# Designing a nanobody against a phage tail collar domain

The target is a phage tail collar domain-containing protein from the Terrabacteria group, possibly a single domain of it: MDCFIGQIELFPYNFVPQDWIACEGQLLQINANQALYSLLGARYGGNGSTTFGIPNLRGAEPVPGMIYCMALVGLYPMRS

The starting nanobody, numbered sequentially like the target, is: QVQLQESGGGLVQPGGSLRLSCAASGSSISGAAVGWYRQAPGKQREPVAISFILGSTEYAEPVKGRFTISRDNAQNKVYLQMNSLKPEDTAVYYCWLWIVKTLEDSWGQGTQVTVSS

The two are predicted to dock like this:
């Protein structure tokens, strides 16, 4: 695992890789994603108590068929 | 305004143990990620152990199996049990608190841990 949790990458696949999620504005459970929640808060949606949201990047892809995905596991990034 | 006070640092021989404590005031830690970072001379500050708001933990690889973070939300304290200490663990250890709802962090002043024969 060589990425940071919450890192967004553009993939040329027609599927979402294991341990990633497509950036489509979904709500995630805080209890299952506590590290990611600590980085994002509720700024992309959710109630901030049990759920939080991730960015919606549908339609922002430079080429049709590519997918923006966010890493659900990885290194916790250094704060500056 | 959140204030963090570390204690428990000191000089210890290789293979020894220390327990660091951090007392928080000014805010409850129950809504916060809390943890420990360390900085050796001439190096960047790095995460050591983090306890998240619902009990998940993360550890840096060099300390896995040797260090244990715990928190006491009722007493507003965070602990780091450090076992099997090595000279490479020598650093200033900082208590860290991150309030997710306000996106604000707070740092302690640091406590020196020195592992040397």
């Amino acid at each position: 695992m060589d990425c940071f949790i919450g890192q967004i990458e553009l993939f040329p696949y027609n599927f979402v890789p294991q341990d990633w999620i497509a950036c489509e504005g979904q709500l995630l459970q805080i209890n299952a994603n506590q590290a990611l929640y600590s980085l994002l808060g509720a700024r992309y949606g959710g109630n901030g108590s049990t759920t939080f949201g991730i960015p919606n990047l549908r339609g922002a892809e430079p080429v049709p068929g590519m997918i923006y995905c966010m890493a659900l596991v990885g290194l916790y990034p250094m704060r500056s | 305004q959140v204030q963090l006070q570390e204690s428990g640092g000191g000089l210890v021989q290789p293979g020894g143990s220390l327990r660091l404590s951090c007392a928080a005031s000014g805010s409850s830690i129950s809504g916060a990620a809390v943890g420990w970072y360390r900085q050796a001379p001439g190096k960047q500050r790095e995460p050591v152990a983090i306890s998240f708001i619902l009990g998940s933990t993360e550890y840096a690889e060099p300390v896995k199996g040797r260090f244990t973070i715990s928190r006491d939300n009722a007493q507003n304290k965070v602990y780091l049990q450090m076992n099997s200490l090595k000279p490479e663990d020598t650093a200033v250890y900082y208590c860290w608190l991150w309030i997710v709802k306000t996106l604000e962090d707070s740092w302690g002043q640091g406590t020196q841990v020195t592992v040397s024969s």

All structures and binding effects here are computed predictions, not experimental measurements.

## Trial 1

For the Phe52Asn + Val100Asn variant, the interface is predicted to bind far worse. In the template (the best design so far), CDR2's Phe52 lies against target Gln34, Ala35, Ser38 and Tyr76, while CDR3's Val100 meets target Tyr37 and Ser38. The variant cannot be placed reliably, perhaps because small amides replace nonpolar packing surfaces.

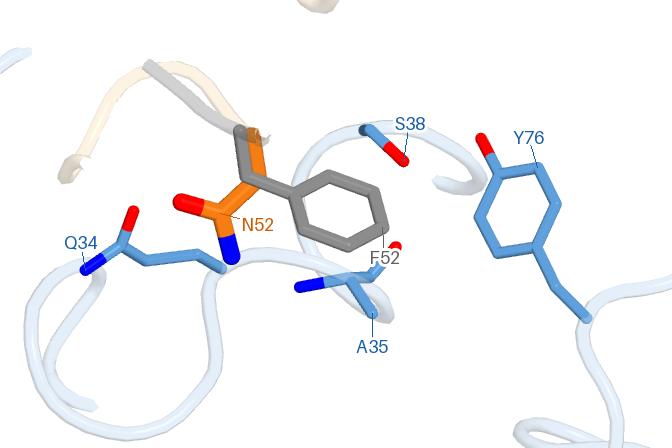
Phe52Asn overlaid on the template's pose beside target Gln34, Ala35, Ser38 and Tyr76, with the old side chain gray, the new one orange and target residues blue. Only one of the repeated predictions is pictured each time, with dashes for its possible hydrogen bonds; a bond that most other predictions lack is treated as absent in the text.

## Trial 2

Under Gly55Arg + Ser56Val, predicted affinity falls sharply. Both original CDR2 residues hydrogen-bond to target Gln34 through their backbones, and Ser56 adds a side-chain bond. No dependable pose remains. Valine lacks the hydroxyl, and arginine may strain a turn suited to glycine.

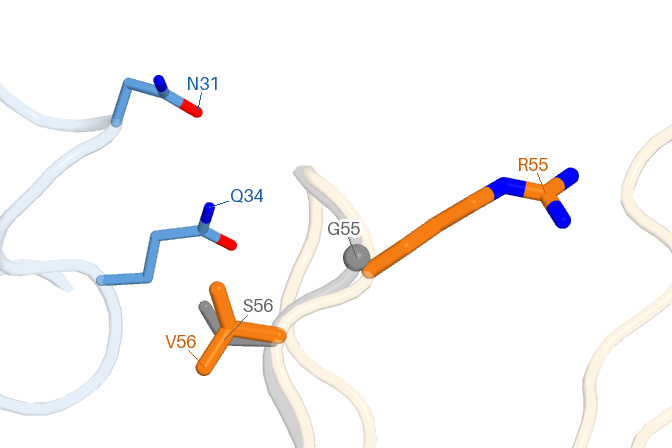
Gly55Arg + Ser56Val near target Asn31 and Gln34.

## Trial 3

Relative to the template, Lys101Phe makes the nanobody a far poorer predicted binder. Lys101 in CDR3 has no persistent contact with the target, yet the variant's placement becomes uncertain. The contacts do not explain this.

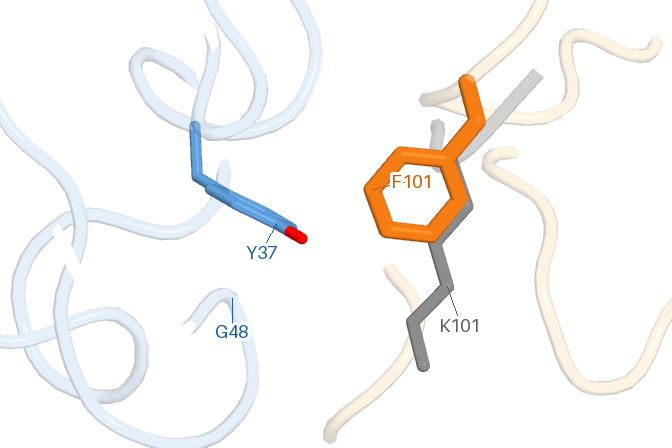
Lys101Phe with target Tyr37 and Gly48.

## Trial 4

The Val100Trp variant is predicted to bind far worse. The binder's compact valine fits against target Tyr37 and Ser38, whereas tryptophan leaves no trustworthy pose. Since this mutation stands alone, it suggests limited room here.

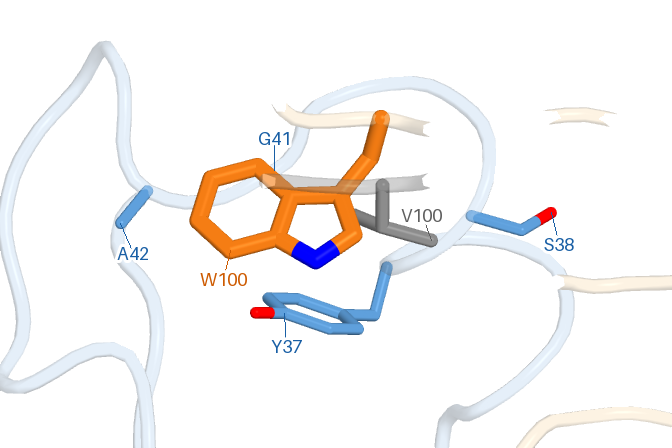
Val100Trp beside target Tyr37, Ser38, Gly41 and Ala42.

## Trial 5

Under Ile53Leu, computed affinity hardly moves, and the template stays. Ile53 in CDR2 rests on target Tyr37, while leucine only grazes that ring and target Gln34. Close packing at this spot appears dispensable.

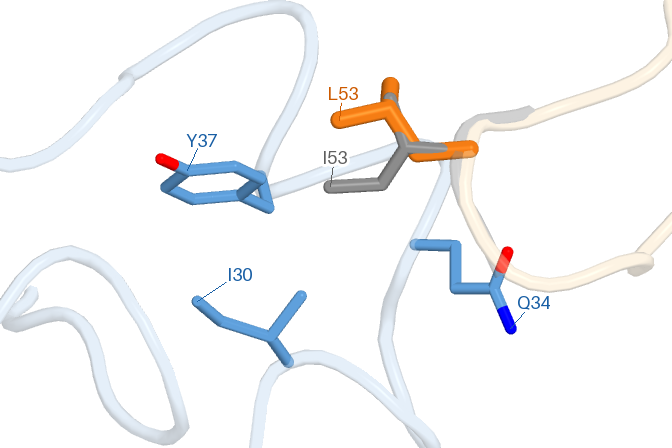
Ile53Leu near target Ile30, Gln34 and Tyr37.

## Trial 6

Ile53Tyr + Leu54Gln + Trp98Asp makes the nanobody a much poorer predicted binder, with no credible pose. Besides Ile53's contact, the template has Leu54 against target Ile30, Asn31 and Gln34. Its CDR3 Trp98 touches target Ser38 and Arg79 and hydrogen-bonds to the Ser38 backbone carbonyl. Aspartate cannot donate that bond, though any of the three mutations could be responsible.

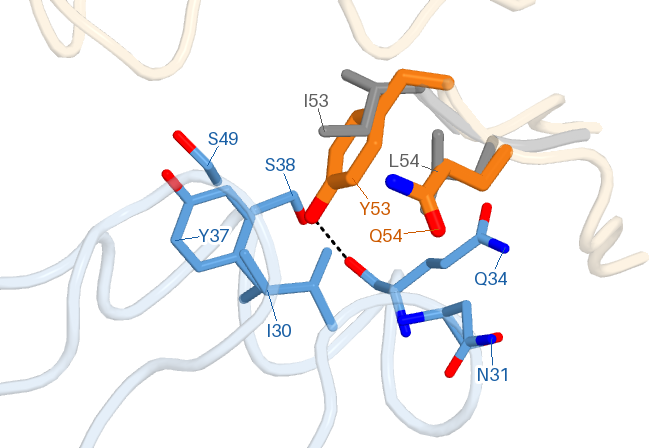
Ile53Tyr + Leu54Gln near target Ile30, Asn31, Gln34 and Tyr37.

## Trial 7

For the Ala33Lys variant, modelled binding is far worse. Ala33 in CDR1 just brushes target Ser38, and with lysine the pose becomes unreliable. A long, charged side chain probably finds too little space there.

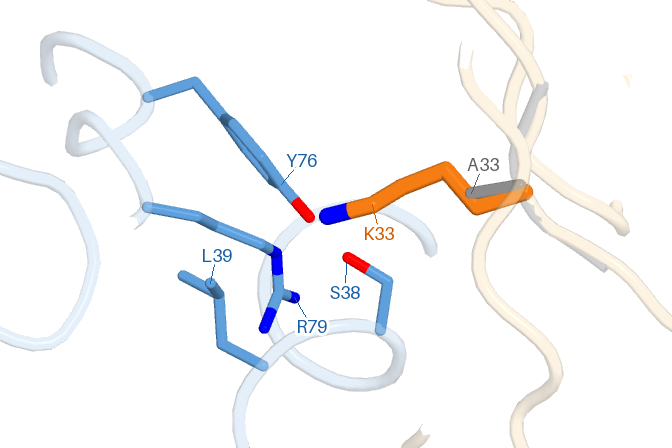
Ala33Lys overlaid on the template's pose, with target Ser38, Leu39, Tyr76 and Arg79.

## Trial 8

Under Phe52Trp + Leu54Ile, predicted affinity drops steeply, and no pose is convincing. Both CDR2 positions stay hydrophobic, so shape is the likelier problem. Tryptophan may crowd the site between target Gln34 and Tyr76, or isoleucine's branching may disturb the backbone bond to target Gln34.

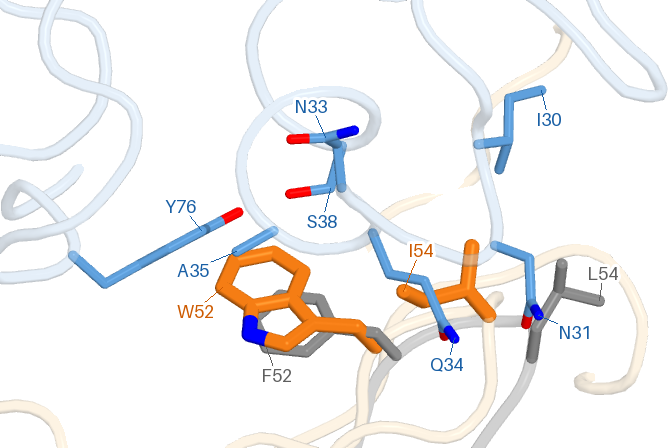
Phe52Trp + Leu54Ile overlaid on the template's pose, with target Ile30, Asn31, Gln34 and Tyr76.

## Trial 9

Relative to the template, Ile53Val gives a roughly equivalent predicted binder and is not kept. The binder's valine still reaches target Tyr37, so isoleucine's extra carbon seems to add little.

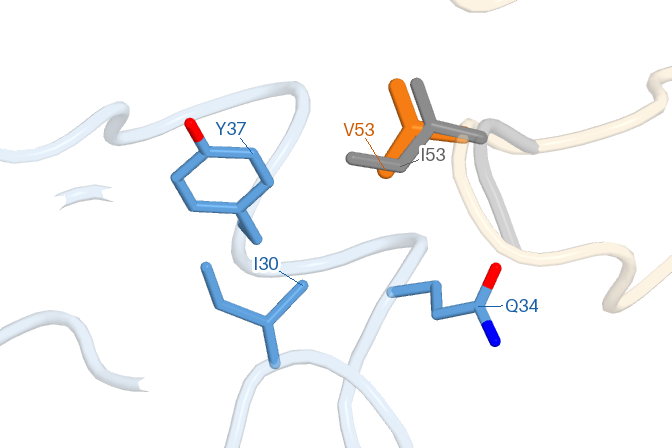
Ile53Val near target Ile30, Gln34 and Tyr37.

## Trial 10

The Leu103Gly variant is predicted to bind about as well as the template, which stays. Leu103 in CDR3 only skims target Arg43, and glycine skims target Arg79 instead, while framework Arg45 gains contact with target Met78. In this pose the leucine apparently contributes little.

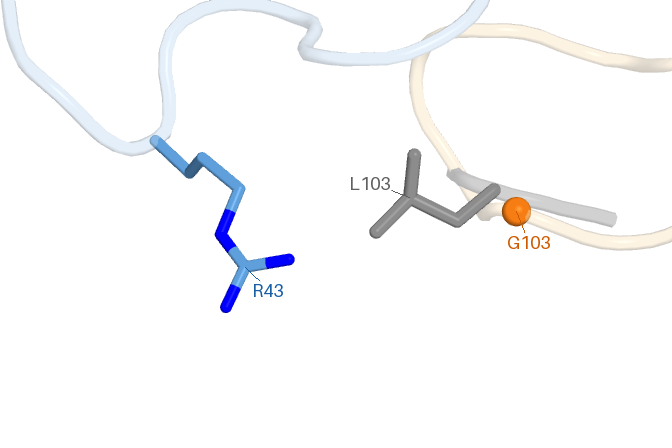
Leu103Gly beside target Arg43.

## Trial 11

Under Phe52Leu + Gly55Lys + Ser56Arg, computed affinity falls a long way, and the binder has no reliable placement. CDR2 loses its aromatic ring and gains long cations where it hydrogen-bonds to target Gln34. Crowding there is plausible, but the effects cannot be separated.

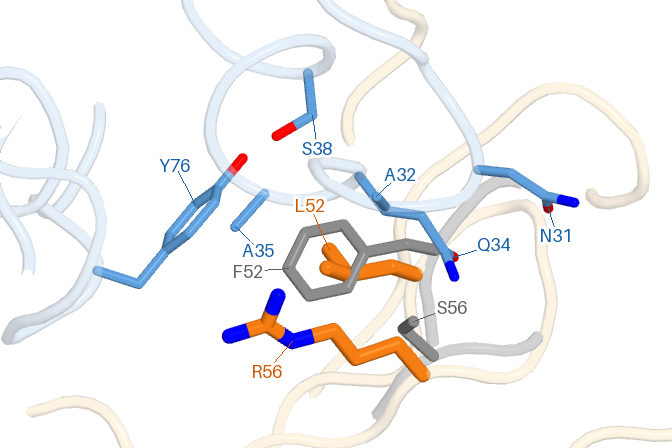
Phe52Leu + Ser56Arg near target Asn31, Gln34, Ala35 and Tyr76.

## Trial 12

Phe52His + Leu103Val makes the nanobody a better predicted binder and becomes the template. His52 keeps a flat ring against target Gln34, Ala35 and Tyr76, gives up target Ser38, and adds a hydrogen bond to target Tyr76 that phenylalanine cannot form. Val103 makes a backbone hydrogen bond to target Arg79.

The pose shifts: binder Ala33 and Trp98 now meet target Tyr76, and Trp98 also reaches target Leu39. Binder Ser56 stops packing against target Gln34 but keeps its hydrogen bonds.

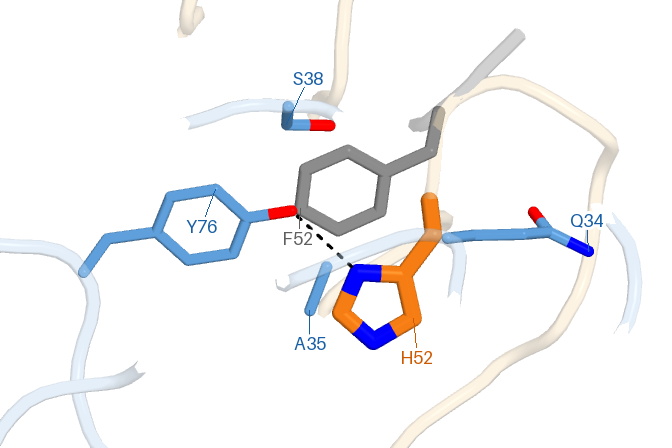
Phe52His among target Gln34, Ala35, Ser38 and Tyr76.

## Trial 13

For the Val103Leu variant, predicted binding improves, and the mutation is kept. The binder's longer leucine retains the backbone bond to target Arg79 and reaches target Leu39, a hydrophobic contact that plausibly explains the gain. This template differs from the start only by Phe52His, which isolates histidine as beneficial.

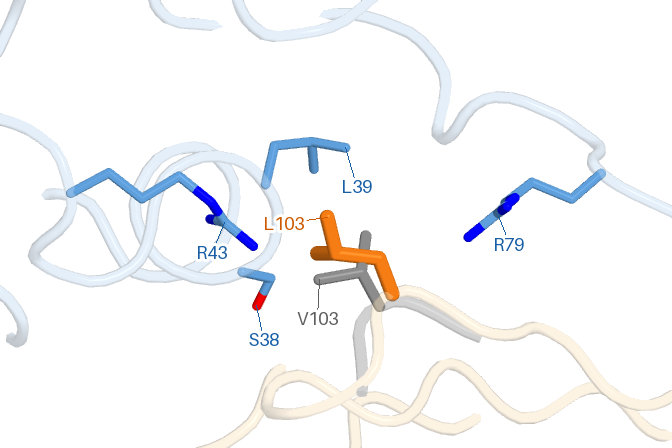
Val103Leu with target Ser38, Leu39, Arg43 and Arg79.

## Trial 14

Under Glu58Gln + Trp98Arg + Val100Pro, predicted affinity rises, and all three carry forward. Glu58 in CDR2 had no lasting contact, whereas neutral Gln58 lies against target Tyr76. Arg98 trades tryptophan's broad packing for hydrogen bonds to the backbones of target Ser38 and Leu39. Carbonyls near a helix end suit arginine, which may offset the like charge of nearby target Arg79. Pro100 preserves valine's contacts with target Tyr37 and Ser38.

The pose shifts, drawing in the framework. Binder Tyr37 hydrogen-bonds to the target Pro77 backbone and meets target Arg79, while binder Gln44 touches target Met78. Binder Ala33's contact and His52's hydrogen bond with target Tyr76 disappear, and binder Leu103 moves from target Leu39 to Leu40 and Arg43. No single mutation can take the credit.

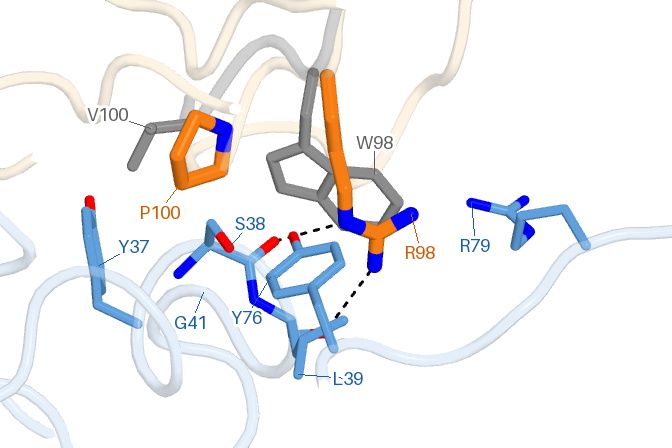
Trp98Arg + Val100Pro, with the old binder overlaid on the new pose, near target Tyr37, Ser38, Leu39 and Arg79.

## Trial 15

Relative to the template, Leu54Gln + Ser56Asp yields a comparable predicted binder and is not adopted. Gln54 loses target Ile30 but keeps target Asn31 and Gln34. Asp56 adds packing against target Gln34, and CDR2's hydrogen bonds to that residue survive. Polar replacements seem tolerable when this network holds.

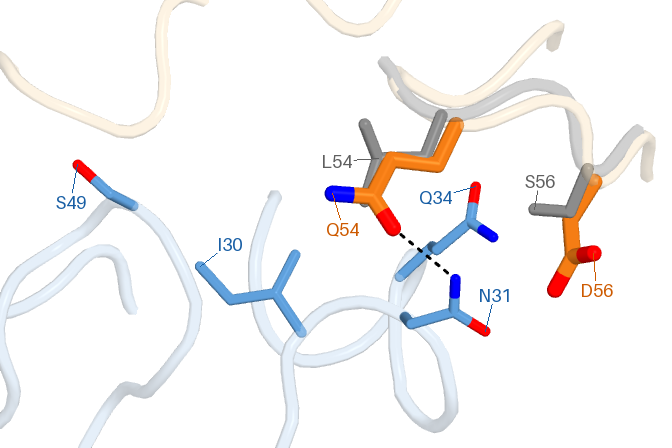
Leu54Gln + Ser56Asp near target Ile30, Asn31 and Gln34.

## Trial 16

The Gly55His + Leu103Lys variant is predicted to bind far worse, without a dependable pose. Histidine may distort the CDR2 turn at target Gln34. Lysine replaces the leucine lying against target Leu40 and Arg43, risking charge repulsion. Either could account for the loss.

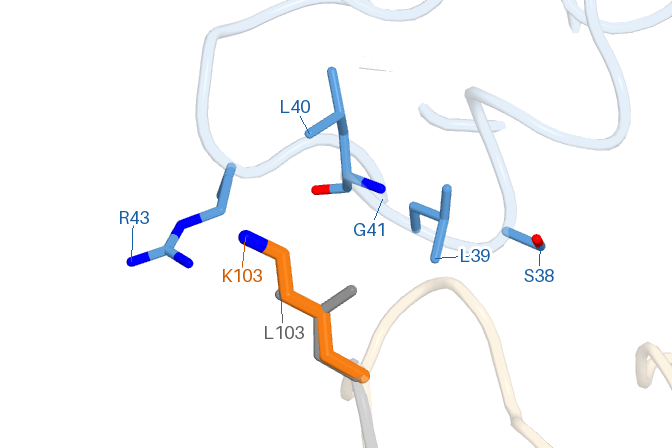
Leu103Lys overlaid on the template's pose, with target Leu39, Leu40 and Arg43.

## Trial 17

Under Ile53Pro, predicted affinity moves downward. Proline leaves target Tyr37 and only brushes target Gln34. Although binder Ser56 regains packing there, binder Tyr37, His52 and Leu54 lose contact with target Met78, Tyr76 and Ile30, respectively. Leucine also loosened the target Tyr37 contact, with little effect, so proline's backbone constraint is the likelier cause.

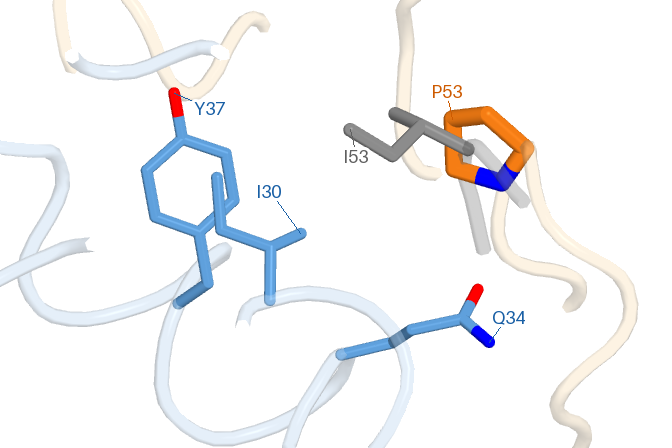
Ile53Pro near target Ile30, Gln34 and Tyr37.

## What the predictions favor

The best design comes from trial 14 and carries Phe52His + Glu58Gln + Trp98Arg + Val100Pro. It has a confidently modelled interface and is predicted to bind far better than the start.

Its sequence is: QVQLQESGGGLVQPGGSLRLSCAASGSSISGAAVGWYRQAPGKQREPVAISHILGSTQYAEPVKGRFTISRDNAQNKVYLQMNSLKPEDTAVYYCWLRIPKTLEDSWGQGTQVTVSS

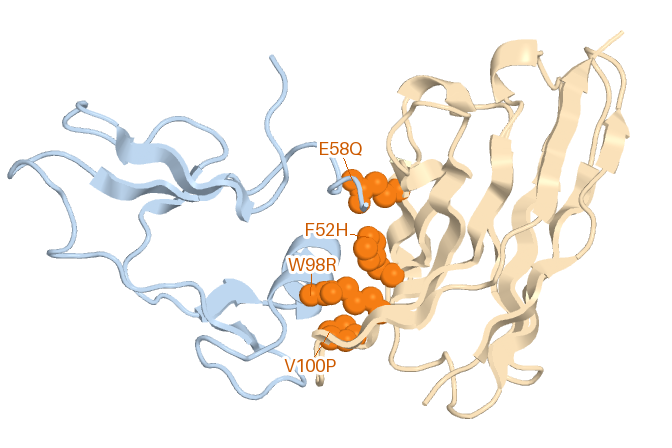
The final complex, with the target pale blue, the binder pale orange and side chains that differ from the start as orange spheres.

Around target Gln34, the predictions favor an intact CDR2 hydrogen-bond network from binder residues 54 to 56. Histidine is preferred to phenylalanine at 52, and isoleucine, leucine or valine serves at 53. Position 54 accepts leucine, or glutamine alongside Asp56. Gly55 is best left alone, since every variant replacing it fares far worse, though always with other mutations.

Along target residues 37 to 43, the favored CDR3 offers a hydrogen-bond donor at 98, a compact valine or proline at 100, and leucine at 103.

At the target's C-terminal loop, binder Pro47, Ile50, His52, Gln58 and Trp96 surround target Tyr76, while framework residues cover target Met78. Target Arg79 receives a salt bridge from binder Asp105, a backbone bond from binder Arg45, and packing from binder Tyr37 and Trp107. These framework contacts and the salt bridge are not tested by mutation.

The predictions argue against lysine at binder position 33, proline at 53, tryptophan at 100 and phenylalanine at 101. With less certainty, they also discourage long cations at 55, 56 and 103.